Interviewer: The binder covers a largely helical surface of a plasmid stabilization protein from Alphaproteobacteria, where charged side chains lie beside hydrophobic ones. It is a nanobody, numbered sequentially along its chain.

The target sequence is: MPSVRYTRRARNDVDEIIEYIAHDNPSAAETFFHRLVGKFYDLAQSPLMGREHTEFGAEVRLLPFGNYIIFYRPETSGVIIVRVLHGARHLPAAFNSEG

The starting binder is: QVQLQESGGGLVQAGDSLRLSCAASGRTFGAFTVGWFRQAPGKEREFVAGIELLDGSTHYADFVKGRFTISRDNVKNTVYLQMNSLKPEDTAVYYCAASFTSRNYRRAEGYAYWGQGTQVTVSS

Here is the predicted structure of the unmutated complex.
Amino acid sequence: MPSVRYTRRARNDVDEIIEYIAHDNPSAAETFFHRLVGKFYDLAQSPLMGREHTEFGAEVRLLPFGNYIIFYRPETSGVIIVRVLHGARHLPAAFNSEG
Amino acid sequence: QVQLQESGGGLVQAGDSLRLSCAASGRTFGAFTVGWFRQAPGKEREFVAGIELLDGSTHYADFVKGRFTISRDNVKNTVYLQMNSLKPEDTAVYYCAASFTSRNYRRAEGYAYWGQGTQVTVSS
């Protein structure tokens, strides 16, 4: 019912994270993928769950997820995932970089 | 966590069409890349077609040459492979597979979940 959409950058972010984890531990990558995508659907059900951070763009919200930050915007029927970045990175630079 | 079940295989004549279905379970399935692979006796499993479920992007092996179309039903966790103008060399067990990354979608090693397979036999 509620929908999850990805920007191209967000899809690339997720792929990079999963490949990074899978290099050392394929089972952990699988578990992480299910937890992460499950959280995206939780966000689609409750789009205001994350804290608003308009310095990253109009209506952009952030939600911590382990060592990562999910950047998203609420939509009429769900959410669009904008980026998924490691929390130790310099977020303004990483957010604006090509993923 | 994710289970895949193929259906729609069978015995057909050259030139006929078949539609294979891949039914899946799991709430996260809509974020997967789904691939169809096939394996003829004595041959290695080979990529046929793939679809990225979030955005609908599709990919095809060169040997398909427009004869096959991969699609999805946005409401049912189901991916289809429409196979037209079938040839005897299309005879194989067809497998549905799912990957949680959109990279390496042409390689069987990139897929974490596999169905049991469905036999397609094309007679001349």
């Amino acid at each position: 019912m509620p929908s999850v959409r990805y920007t191209r950058r967000a899809r690339n972010d997720v792929d990079e994270i999963i490949e990074y984890i899978a290099h050392d531990n394929p089972s952990a990558a699988e578990t992480f993928f299910h937890r992460l995508v499950g959280k995206f659907y939780d966000l689609a059900q409750s789009p205001l769950m994350g804290r608003e951070h308009t310095e990253f763009g109009a209506e952009v919200r952030l939600l911590p997820f382990g060592n990562y930050i999910i950047f998203y915007r609420p939509e009429t029927s769900g959410v669009i995932i904008v980026r998924v970045l490691h929390g130790a990175r310099h977020l303004p630079a990483a957010f604006n970089s090509e993923g | 966590q994710v289970q895949l079940q193929e259906s729609g295989g069978g015995l057909v004549q050259a030139g006929d069409s078949l539609r294979l279905s891949c039914a899946a379970s799991g709430r996260t399935f809509g974020a997967f890349t789904v691939g169809w692979f096939r394996q003829a006796p004595g041959k290695e499993r080979e990529f046929v077609a793939g679809i990225e479920l979030l955005d609908g992007s599709t990919h095809y092996a060169d040997f398909v040459k427009g004869r096959f179309t991969i699609s999805r039903d946005n409401v049912k966790n189901t991916v289809y492979l429409q196979m037209n103008s079938l040839k005897p060399e299309d005879t194989a067990v067809y497998y549905c597979a799912a990957s949680f990354t959109s990279r390496n979608y042409r390689r069987a090693e990139g897929y974490a979940y596999w169905g049991q397979g469905t036999q397609v036999t094309v007679s001349s």

How does it sit?

Designer: All structures and outcomes here come from computed models, not measurements. The binder's CDR1 loop lies against target F33, H34 and V37, CDR2 reaches target Y6, and CDR3 meets target I18 and the acidic D15, E16, E19 and E30. Each mutant is compared with the best so far, the working design.

Interviewer: I need a binder at least as good as the start. Does F32R with E52D and F100H clear that bar?

Designer: Yes, it is predicted to surpass it, and becomes the working design. In CDR1, F32 lies against target F33 and H34. R32 keeps F33, forms a salt bridge with D15 and hydrogen-bonds to the backbone of R11, despite their like charges. In CDR3, H100 keeps target I18 and trades A29, E30 and F33 for A22. Position 52 makes no steady contact either way. The pose shifts, bringing binder L54 onto target F33 and costing binder R27 its salt bridge to D42. No single edit can take the credit.

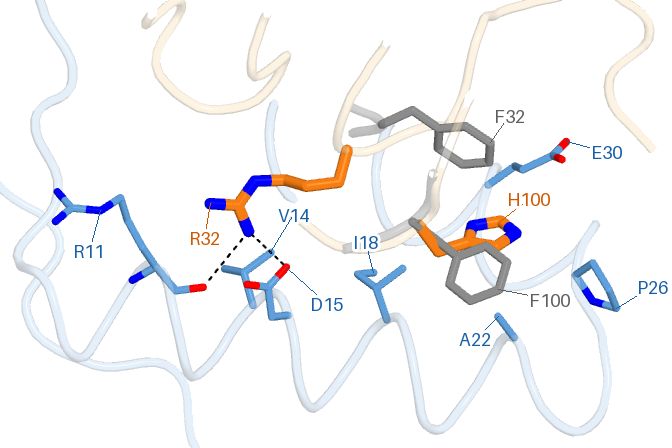
F100H and F32R near target R11, D15, I18 and A22, with the old binder laid onto the new pose, old side chains gray, new ones orange and target residues blue. The close-ups each come from a single predicted structure, whose polar contacts are dashed; the text goes by what most predictions agree on, which may be fewer bonds.

Interviewer: Would L53G, S102I, R103L and Y113L together hurt the binder's grip?

Designer: Yes, predicted binding weakens sharply, with no reliable placement on the target. Binder S102 hydrogen-bonds to target D15 and R103 pairs with E19, while L53 and Y113 only graze the surface. Hydrophobic replacements probably suit those acids poorly, though the edits can't be separated.

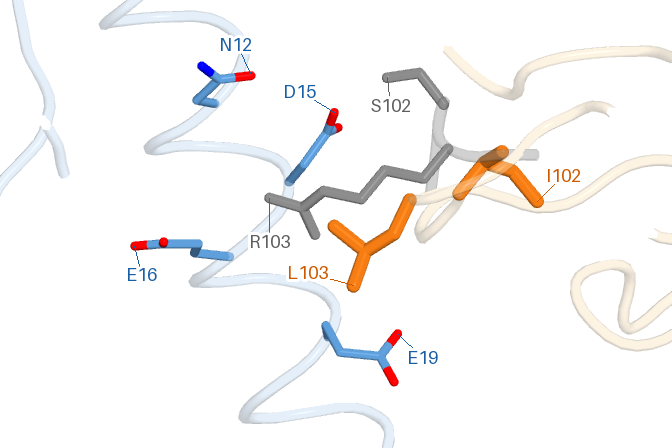
R103L and S102I near target D15, E16 and E19.

Interviewer: Tell me whether A31F leaves binding better or worse.

Designer: Better, in the prediction, so it stays. Binder A31 only brushes target F33, whereas F31 rests against E30, which binder H100 now touches too. The ring plausibly covers the hydrocarbon part of that glutamate, beyond alanine's reach.

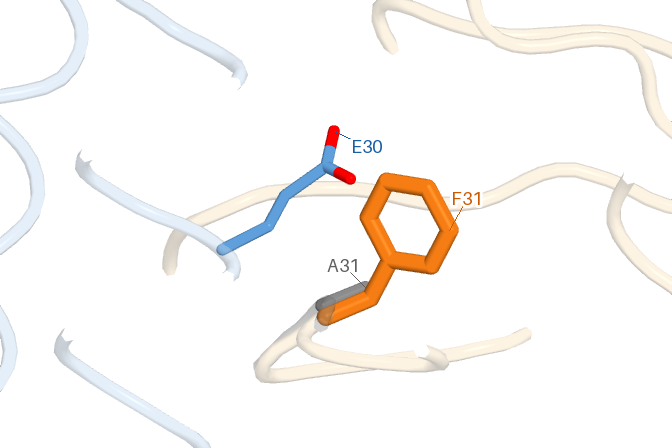
A31F beside target E30.

Interviewer: Estimate whether F31A, R32F, H100Y and T101S together improve, impair or maintain binding.

Designer: They likely impair it severely, and the model finds no convincing pose. The set removes the F31 ring from target E30 and the R32 charge from D15, while altering binder residues that touch A22 and E19. Undoing earlier edits may matter, but the blame can't be divided.

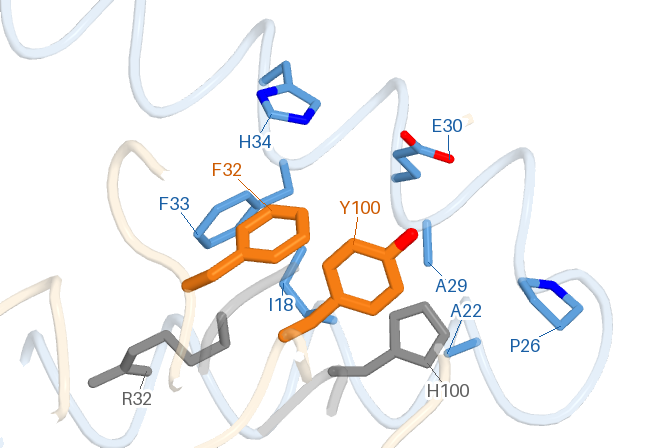
H100Y and R32F near target I18, A22, E30 and F33.

Interviewer: If we introduce R103P, should we expect improvement?

Designer: No, expect a steep decline, with the binder's placement uncertain. R103 forms a salt bridge with target E19. Proline has no hydrogen-bond donor to offer instead, and it constrains the backbone beside binder S102, which holds D15. Either could contribute.

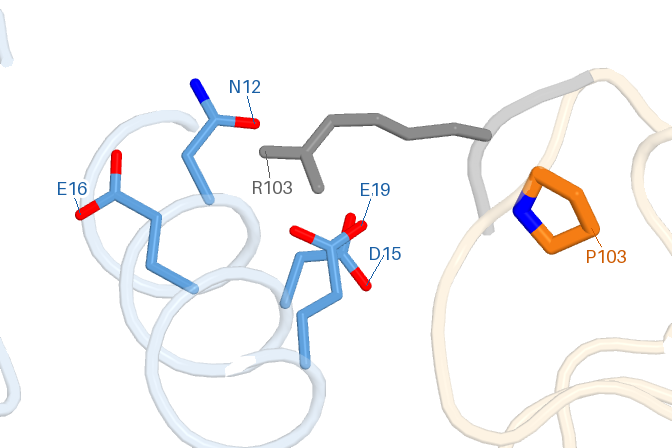
R103P near target D15, E16 and E19, with the mutant laid onto the earlier pose.

Interviewer: Is binding impaired by T101S?

Designer: Not at all; predicted binding is enhanced, and the edit is kept. Binder T101 simply leans on target E19, while S101 also hydrogen-bonds to it. Both have a hydroxyl, so shedding the methyl group may let it turn toward the carboxylate.

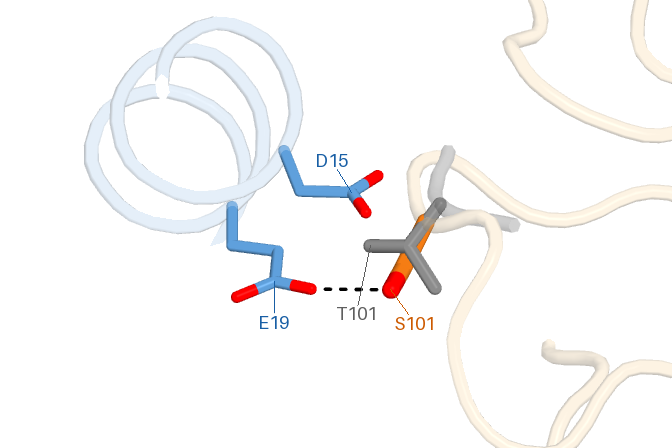
T101S near target D15 and E19.

Interviewer: Does L54V with S101D and Y113W at least match the working design?

Designer: No, it is predicted to fall far short, without a dependable pose. Binder L54 in CDR2 nestles among target Y6, R11, V14, F33 and F40, and valine is shorter. D101 would replace a hydrogen bond to target E19 with a like charge. Both are plausible causes, while binder Y113 only skims P26.

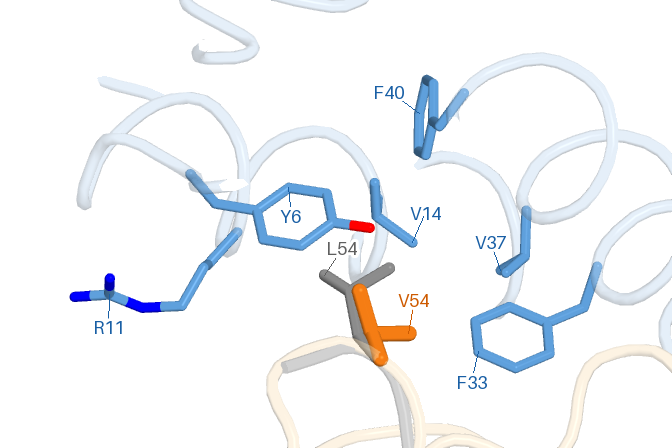
L54V among target Y6, V14, F33 and F40, with the mutant laid onto the earlier pose.

Interviewer: Would G110A hurt the grip?

Designer: No, it is predicted to improve it, and it is carried forward. Neither residue at this CDR3 position steadily touches the target, so contacts don't explain the gain. Alanine might limit the loop's flexibility.

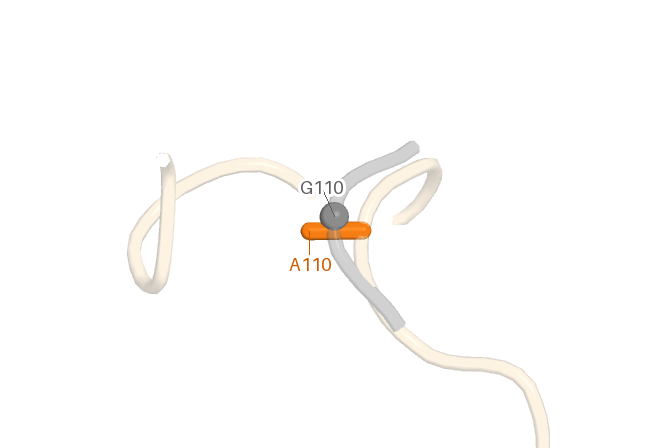
G110A, with no target residue close enough to be drawn.

Interviewer: Do T33V, S99A, N104G and Y113R together leave binding better or worse?

Designer: Better, by the model, and all join the working design. Binder Y113's faint touch on target P26 and E30 disappears, and the other edited positions lack steady contacts before and after. Elsewhere, binder H100 gains a hydrogen bond to target E30, S101 one to D15, and R103 a salt bridge to E16. The edits may help CDR3 settle against these acids, but none is tested alone.

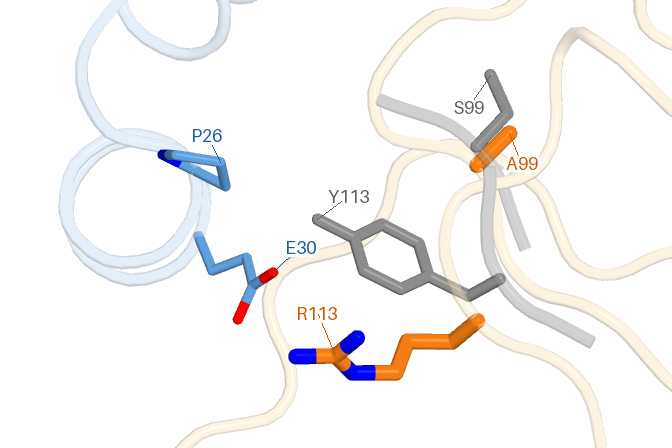
Y113R and S99A, with target P26 and E30.

Interviewer: What is your estimate for L54F?

Designer: It likely impairs binding heavily, leaving no trustworthy pose. Leucine sits in the mostly hydrophobic pocket formed by target Y6, R11, V14, F33 and F40. Phenylalanine is hydrophobic too, but its rigid ring may be too bulky.

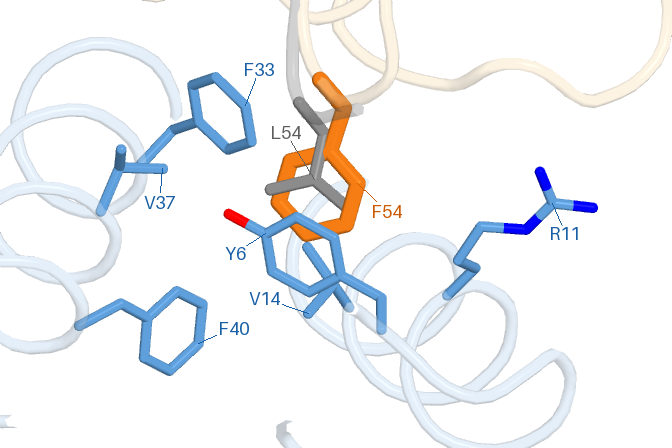
L54F among target Y6, R11, V14, F33 and F40.

Interviewer: Should we expect improvement from R103N?

Designer: No, expect no meaningful change, so arginine stays. Binder R103 touches target D15 and forms salt bridges with E16 and E19, while N103 just hydrogen-bonds to E19. Binder S101 also loses its hydrogen bond to D15 but stays in contact. The charge appears dispensable, which suggests proline's trouble lies in its backbone or its lack of a donor.

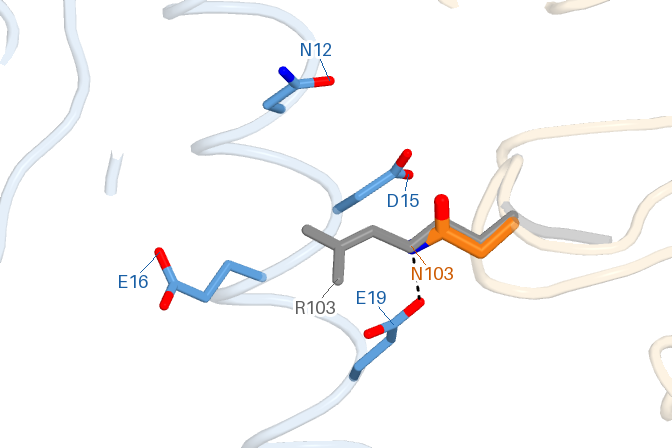
R103N near target D15, E16 and E19.

Interviewer: Is binding impaired by L54I?

Designer: Yes, badly in the prediction, and the binder has no clear placement. Isoleucine matches leucine in size but branches closer to the backbone. Taken with phenylalanine, this suggests the pocket around target V14, F33 and F40 selects for shape as well as hydrophobicity.

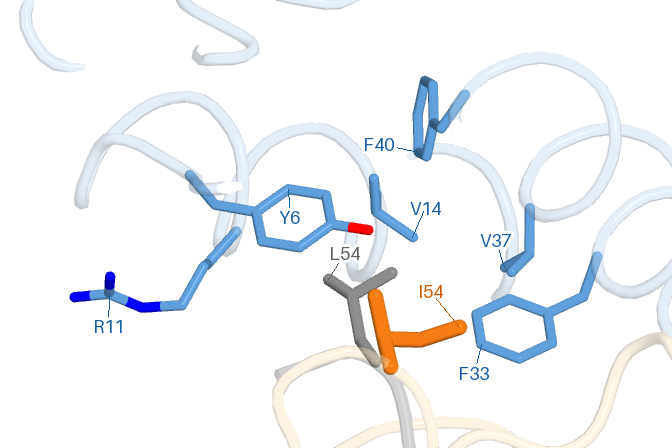
L54I among target Y6, V14, F33 and F40, with the mutant laid onto the earlier pose.

Interviewer: Does G30N with D55I and H100L clear the bar set by the working design?

Designer: No, its predicted binding falls short. Binder N30 gains a hydrogen bond to target H34, which glycine hardly reaches. But I55, though still against target Y6 and R11, loses aspartate's salt bridge to R11. L100 trades target A22 and P26 for I18 and A29 and cannot hydrogen-bond to E30. Binder L54 also slips from R11 and F40, and T28 from H34. These losses may outweigh the gain.

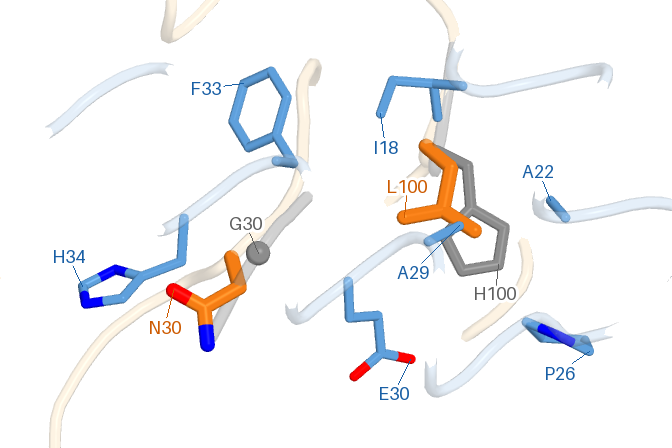
H100L and G30N near target I18, A29, E30 and H34.

Interviewer: Would T28K, L54V, S102Y and R103Y together hurt the grip?

Designer: Yes, predicted binding is far weaker, with the pose in doubt. Binder T28 touches target H34, L54 fills the pocket, and S102 and R103 engage D15, E16 and E19. Large rings may crowd those acids while valine underfills the pocket, but neither effect is isolated.

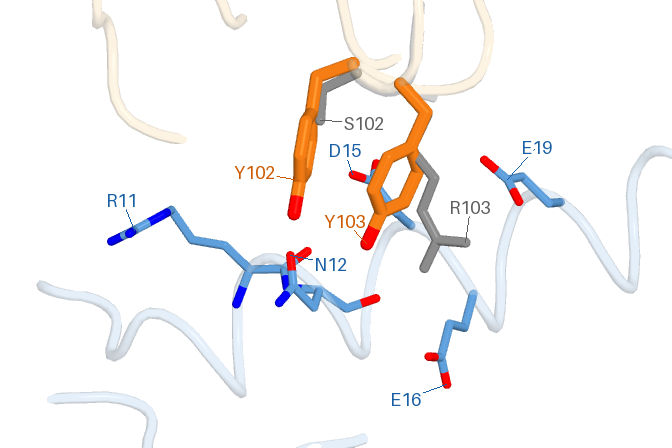
R103Y and S102Y near target D15, E16 and E19, with the mutant laid onto the earlier pose.

Interviewer: Tell me whether T28I, L54T and R103S together bind better or worse.

Designer: Much worse, as modelled, and no credible pose emerges. The edits change the contacts with target H34, the pocket and the acids around E19. Since binder position 103 tolerates asparagine, I suspect the short, polar threonine in leucine's pocket most, though that is an inference.

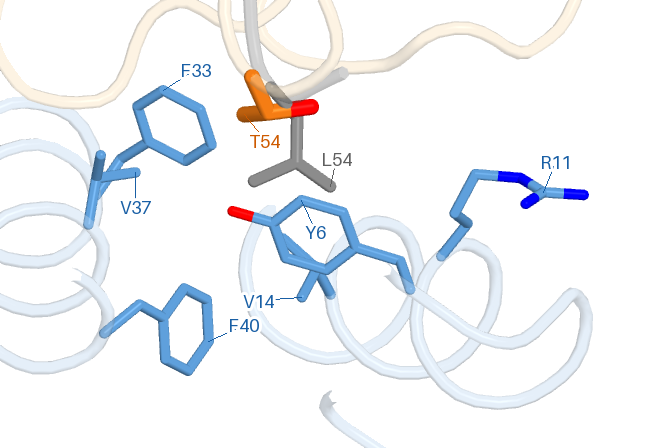
L54T among target Y6, V14, F33 and F40, with the mutant laid onto the earlier pose.

Interviewer: Does R32F improve, impair or maintain binding?

Designer: It likely impairs it greatly, and the model cannot place the binder reliably. Phenylalanine could still lie against target F33, but cannot replace arginine's salt bridge to D15 or hydrogen bond to the R11 backbone. Although the starting binder has F32, the shifted pose seems to depend on those polar links.

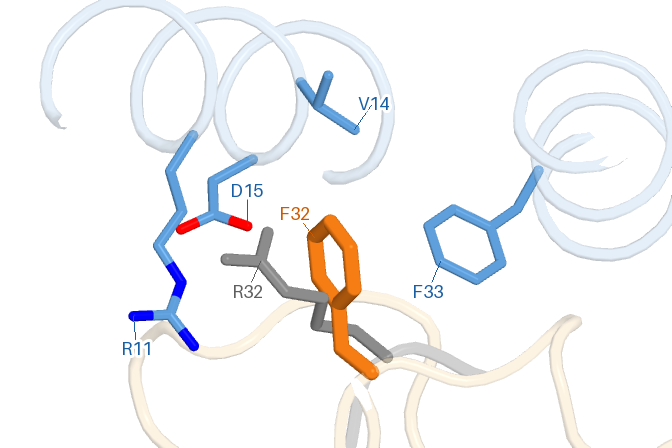
R32F near target R11, V14, D15 and F33.

Interviewer: If we introduce F29L, F31A and H100F, should we expect improvement?

Designer: No, expect a large decline. Binder position 29 loses its light touch on target H34, and A31 gives up E30 and only grazes F33. F100 adds target I18 and A29 but lacks histidine's hydrogen bond to E30. Binder D55 also loses its salt bridge to R11, and S101 its hydrogen bond to D15. Wider hydrophobic contact apparently doesn't compensate.

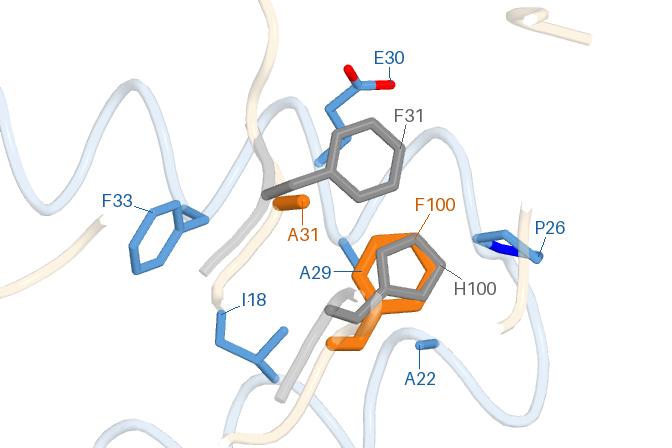
H100F and F31A near target I18, A29, E30 and F33.

Interviewer: Which design comes out best overall?

Designer: The working design carrying A31F, F32R, T33V, E52D, S99A, F100H, T101S, N104G, G110A and Y113R. Its modelled interface is confident, and it is predicted to bind far better than the start.

Its sequence is: QVQLQESGGGLVQAGDSLRLSCAASGRTFGFRVVGWFRQAPGKEREFVAGIDLLDGSTHYADFVKGRFTISRDNVKNTVYLQMNSLKPEDTAVYYCAAAHSSRGYRRAEAYARWGQGTQVTVSS

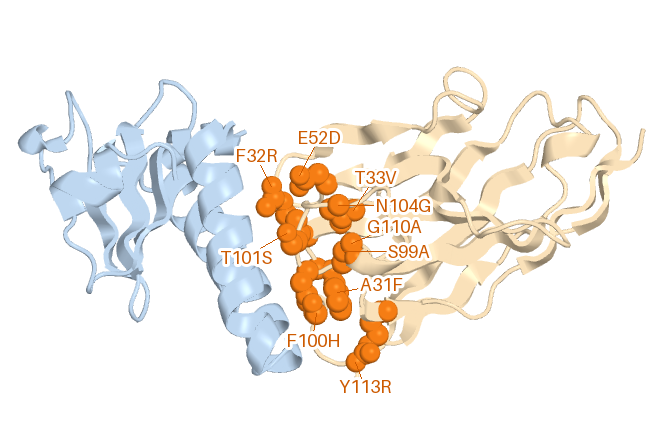
The final complex, with the target pale blue, the binder pale orange and side chains that differ from the start as orange spheres.

Interviewer: So what does this target want from a binder?

Designer: The predictions favor leucine at binder position 54, in the pocket of target Y6, R11, V14, F33 and F40, and arginine at 32, linking D15 to the R11 backbone. They favor phenylalanine at 31 against target E30 and serine at 101 against E19. Binder S102 on D15, D55 paired with R11 and H100 bonded to E30 also look worth keeping, though they change only alongside other edits. Position 103 accepts arginine or asparagine, both hydrogen-bond donors for target E19.

The predictions disfavor reshaping L54, even to isoleucine, phenylalanine at 32 in this pose, and proline at 103. Less certainly, they argue against hydrophobic, bulky or acidic side chains at binder positions 101 to 103, which face the target's acidic patch.